# Mutations in a minibinder against killer suppression protein HigA

The target is killer suppression protein HigA from the FCB group.

Target sequence: MKITYKNKKLEKSLTDDKELIKTYGELAKKIKQRVKELTEADSLLVISQLPALRLHPYKGNRIGEWSIDIKENWRIIFEIAQDPIPKQDGGGVNLLLITAIEVVSVEDPH

Starting minibinder: MELKELKEYLKRYSKLLEENKIKVSLKEDDDGMIMVTLKNGNASTFFIQDPELDEDDAKEVEEVIKFFIKKIR

All structures and changes in binding described here are computed predictions, not measurements.

## The second strand and second helix

The first trial is M33L, in the binder's second strand, where methionine rests against the target's K32, Q33 and K36. The mutation is predicted to be harmless but no help. Leucine keeps K32 and K36 and loses Q33, suggesting that either nonpolar side chain can cover the lysines' hydrocarbon stems. The starting design remains the current lead.

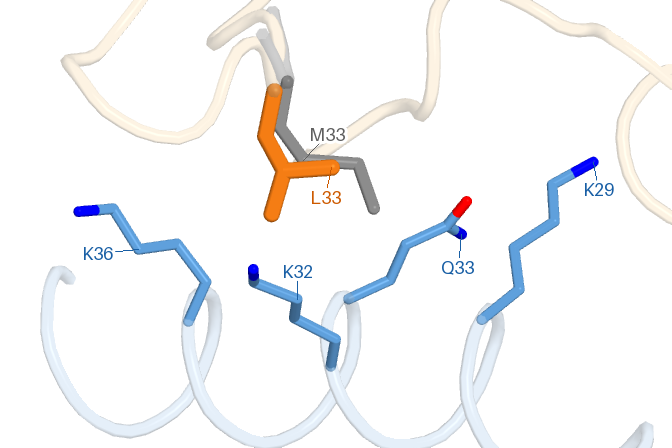
M33L beside target K29, K32, Q33 and K36, with the old side chain gray, the new one orange and target residues blue. The close-ups each come from a single predicted structure, whose polar contacts are dashed; the text follows the consensus of the predictions, so the two can differ.

D57N neutralizes an aspartate in the second helix that forms salt bridges with target K29 and K30. The modelled interaction is about as strong as before, and the mutation is not kept. Asparagine hydrogen-bonds to K30 while binder D50 takes up a salt bridge with K29, which may offset the lost charge.

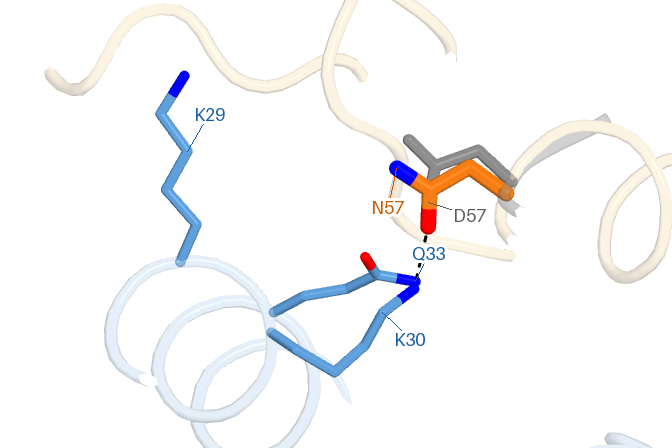
D57N with target K29, K30 and Q33.

K71P replaces a lysine near the end of that helix, which lies against target Q49 and hydrogen-bonds to it. Predicted binding hardly changes, so the current lead stands. Proline makes no lasting contact with the target. The lysine's contact seems dispensable, and a helix-breaking residue probably disturbs little so near the terminus.

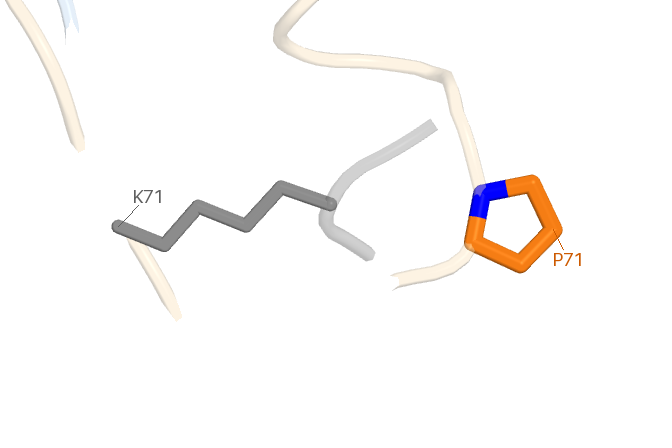
K71P, with the old binder superposed on the new pose and no target residue near enough to be drawn.

## The third strand and adjoining loop

I48A shortens a third-strand residue that sits against target K36 and E37 and bonds through its backbone to Q33 and E37. This is predicted to stabilize the complex, and the variant becomes the current lead. Alanine retains all of these contacts, while binder D29 and M35 settle against K36. A methyl group may let the strand fit the target's helix more comfortably than a branched side chain does.

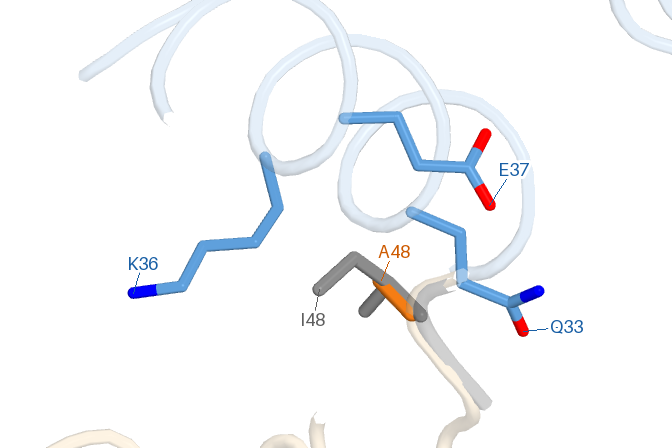
I48A with target Q33, K36 and E37.

The next trial combines T45L and L53E. Binder T45, in the third strand, only grazes target Q49 and L50, and L53, in the following loop, only grazes K29. The pair is predicted to destabilize the complex severely and is discarded. No reliable binding arrangement emerges, so there are no new contacts to interpret, and this trial cannot separate the two mutations.

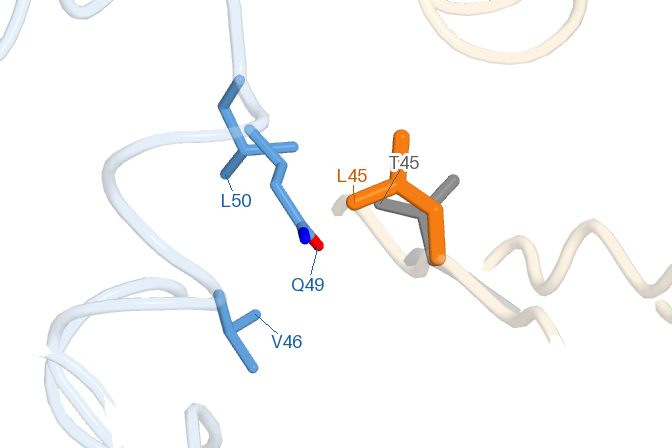
T45L with target V46, Q49 and L50.

L53E is then tried alone, again replacing the leucine at the fringe of target K29. It is predicted to impair binding greatly and is dropped. Glutamate still just brushes K29, forming no salt bridge, while binder A48 loses contact with target K36. The leucine may help hold the binder's loop in shape. Its loss could account for the preceding result, leaving the effect of T45L unknown.

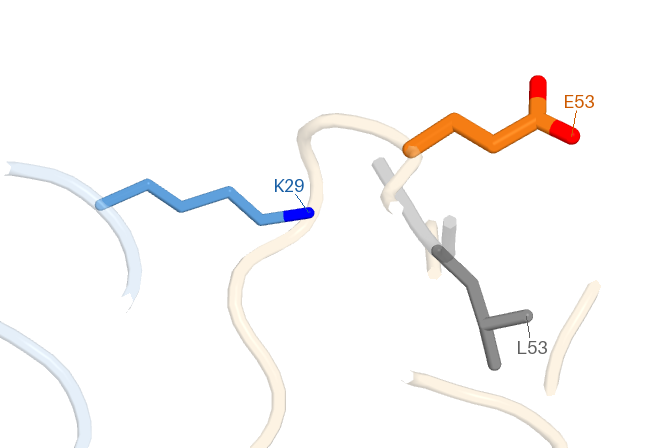
L53E with target K29.

F47L removes a third-strand aromatic ring that has only marginal contact with target E37 and L50. The modelled interaction gets much weaker, so phenylalanine stays. Leucine makes the same faint contacts, and the interface offers no clear explanation. Perhaps the ring fills space within the binder and supports the strand.

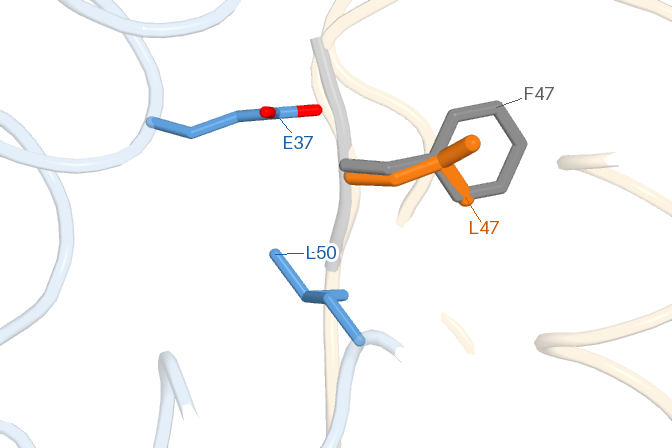
F47L with target E37 and L50.

## The second strand and the acidic face of the helix

M35F and E60Q come together. Binder M35, in the second strand, lies against target K36 and E40, while E60, in the second helix, forms salt bridges with K30 and R34 and touches A52. The combination is predicted to be very harmful and is not retained. Phenylalanine keeps methionine's partners, but glutamine replaces the salt bridges with a hydrogen bond to R34. Lost charge pairing is a plausible cause, although crowding by the ring could also contribute.

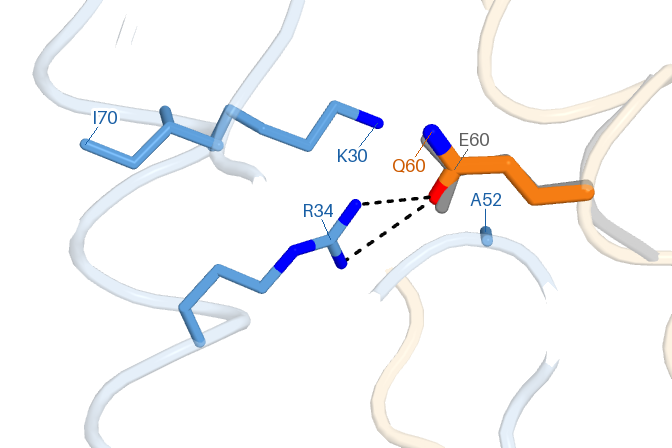
E60Q with target K30, R34, A52 and I70.

M33N makes the residue covering target K32, Q33 and K36 shorter and polar, while D57E lengthens the acid paired with K29 and K30. Together they are predicted to diminish binding sharply, and the current lead is unchanged. The complex cannot be modelled with confidence. Asparagine may cover the lysine stems poorly, or glutamate may overreach its partners, but neither is tested alone.

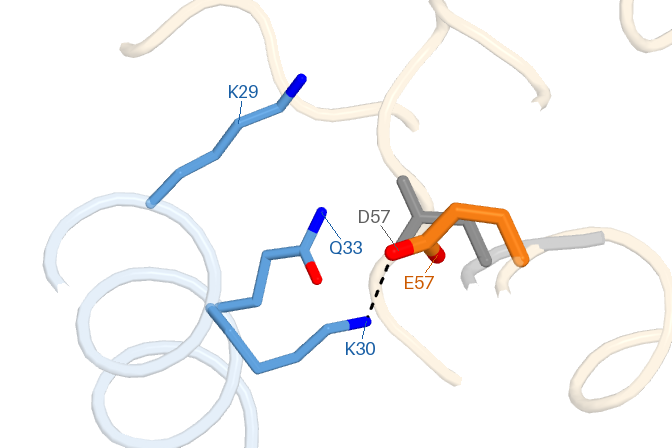
D57E with target K29, K30 and Q33.

M35I returns to the methionine beside target K36 and E40. It is predicted to boost binding and joins I48A in the current lead. Isoleucine keeps contact with K36 but not E40, so the gain does not come from added contacts. Its β-branched side chain suits a strand and may give K36 a firmer surface than flexible methionine does.

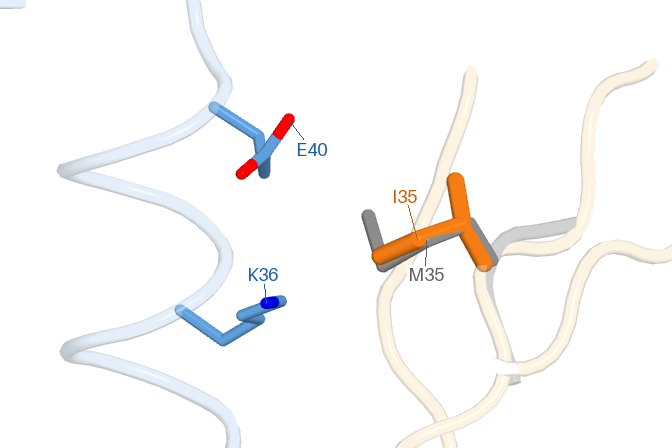
M35I with target K36 and E40.

## Around target Q49 and the third strand

F47V shrinks the residue at the margin of target E37 and L50, and F67Y adds a hydroxyl to the helix ring lying against target Q49 and P51. A large loss of binding is predicted, and both are set aside. Tyrosine keeps the ring's contacts, valine skims Q33 and E37, and binder E60 comes near the like-charged target E37. The result agrees with F47L in suggesting a need for the ring at position 47, though F67Y may share responsibility.

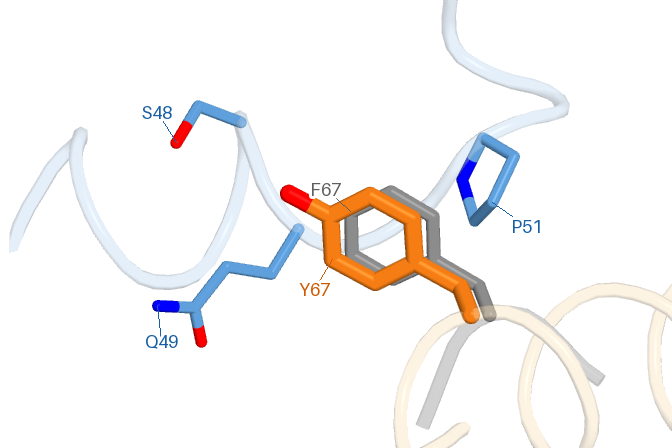
F67Y with target S48, Q49 and P51.

A48H enlarges the alanine seated against target K36 and E37, and K71L replaces the binder lysine bonded to target Q49. With both, the modelled interaction weakens markedly, and neither is adopted. Histidine shifts toward E40 and loses the backbone hydrogen bond to E37, binder I35 and F46 lose K36 and E37 respectively, and leucine finds no stable partner. Given the earlier tolerance of K71P, bulk at position 48 is the likelier cause, although it is not isolated.

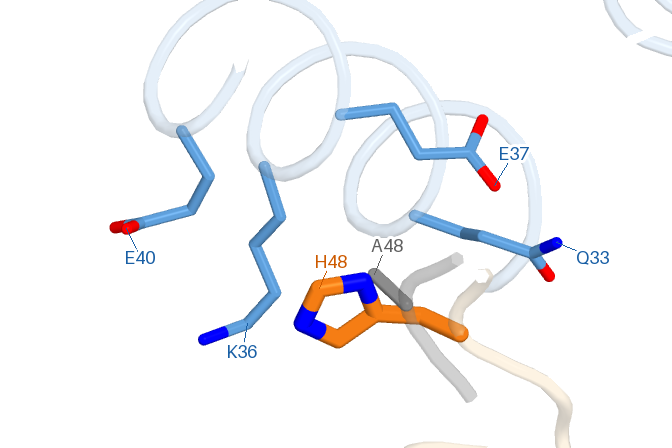
A48H with target Q33, K36, E37 and E40.

## Aspartates facing the target's lysines

D29T alters a first-strand aspartate that forms a salt bridge with target K36 but also lies near the acidic E40. The mutation is predicted to be neutral and is not carried forward. Threonine still touches K36 and hydrogen-bonds to it. Relief from repulsion by E40 may balance the lost salt bridge.

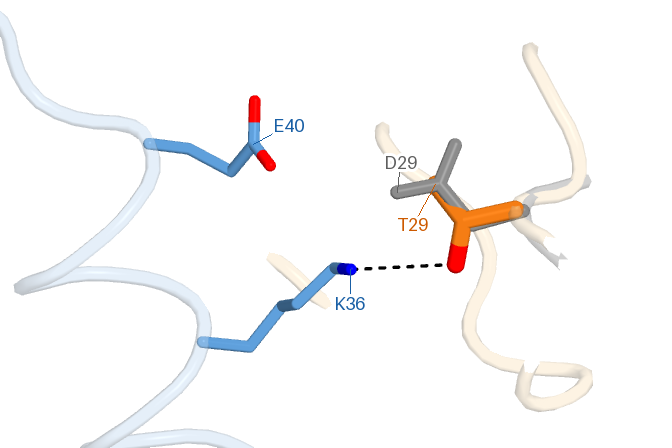
D29T with target K36 and E40.

D54E adds a methylene to the loop aspartate paired with target K29. This is predicted to impair binding, so aspartate is kept. Glutamate preserves the salt bridge and also lies along the lysine, so the contacts do not explain the decline. The shorter acid may simply suit the loop's geometry better.

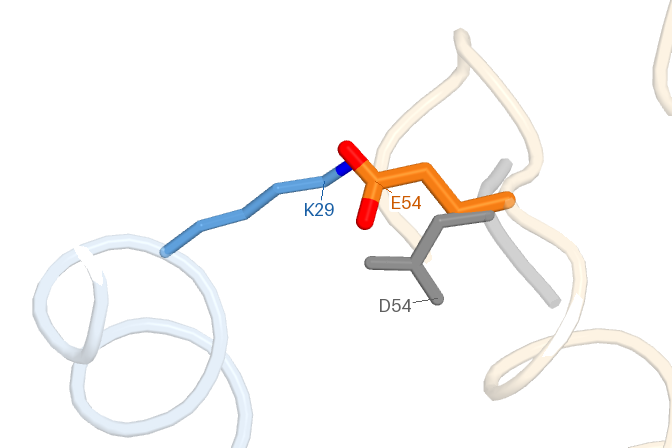
D54E with target K29.

D31I replaces the aspartate in the loop between the first two strands, which touches target K32 and forms a salt bridge with K36. The predicted complex is strongly destabilized, and the current lead stands. Isoleucine touches both lysines but cannot pair with their charges. That loss probably matters, and a β-branched residue may also fit the turn poorly.

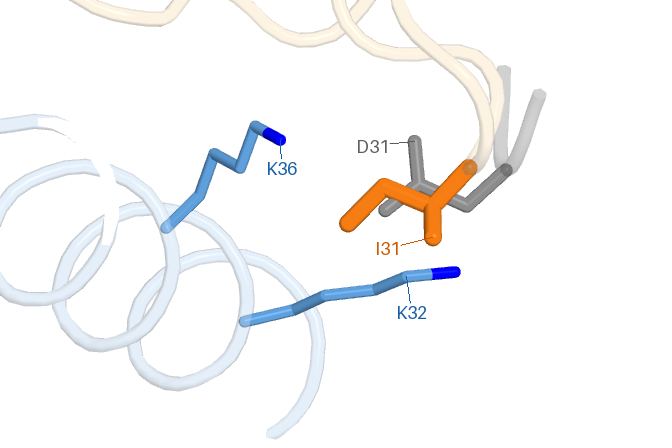
D31I with target K32 and K36.

## An outer loop and the sheet's nonpolar face

K21G changes a binder loop residue with no persistent target contact, and M33L again replaces the methionine against target K32, Q33 and K36. The pair is predicted to improve binding, and both enter the current lead. Leucine retains methionine's partners, while glycine stays clear of the target. Binder D31 gains a backbone hydrogen bond to K32, binder Q49 bonds to Q33, and binder V64 meets P51, although A48 loses its backbone bond to Q33. Glycine may relax the loop, or leucine may fit better here than in the starting design, where it made little difference. Neither can be credited alone.

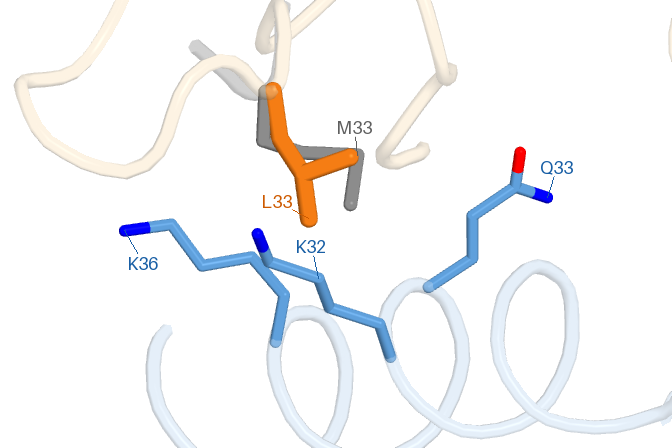
M33L with target K32, Q33 and K36.

F46I replaces the third-strand ring that spans target E37, E40, A41 and V46. The mutation is predicted to be harmful and is not kept. Isoleucine only brushes E40, A41, V46 and L50, and new contacts from binder T45 and F47 evidently do not compensate. This patch seems to need a broad side chain.

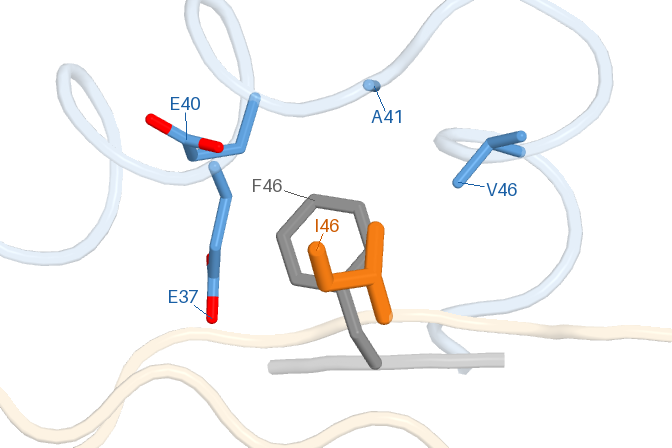
F46I with target E37, E40, A41 and V46.

## What the predictions favor

The best design carries K21G, M33L, M35I and I48A. It is predicted to bind far more strongly than the starting design, with a confidently modelled interface.

Final sequence: MELKELKEYLKRYSKLLEENGIKVSLKEDDDGLIIVTLKNGNASTFFAQDPELDEDDAKEVEEVIKFFIKKIR

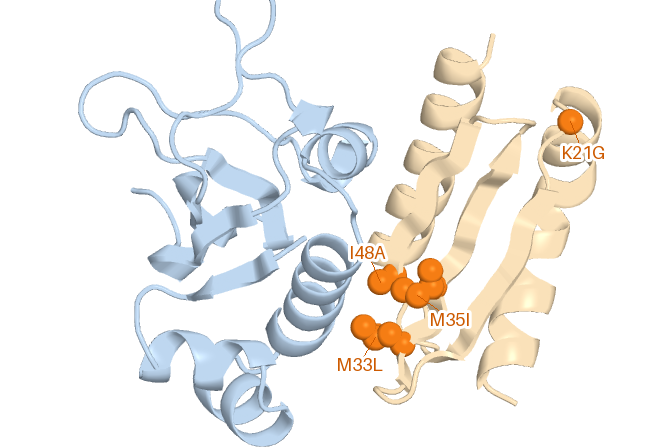
The whole final complex, with the target pale blue, the binder pale orange and side chains that differ from the start shown as orange spheres.

Against the target's helix around Q33, K36 and E37, the predictions favor a close-fitting strand: alanine at binder position 48, bonded through its backbone, with isoleucine at 35 and leucine or methionine at 33 covering K36. Phenylalanine at 46 covers the patch around target A41 and V46. Binder V64 and F67 meet target P51, though neither is tested alone.

The target's basic residues are best met by acids, with aspartate at binder 31 for K36, aspartate at 54 for K29, and probably glutamate at 60 for K30 and R34. Binder positions 29 and 57 tolerate the neutral polar residues tried, and the lysine at 71 appears dispensable.

The predictions argue against isoleucine at 31 or 46, a longer acid at 54 and, less certainly, bulk at 48. They also favor keeping binder F47 and L53, which scarcely meet the target but may support the residues that do.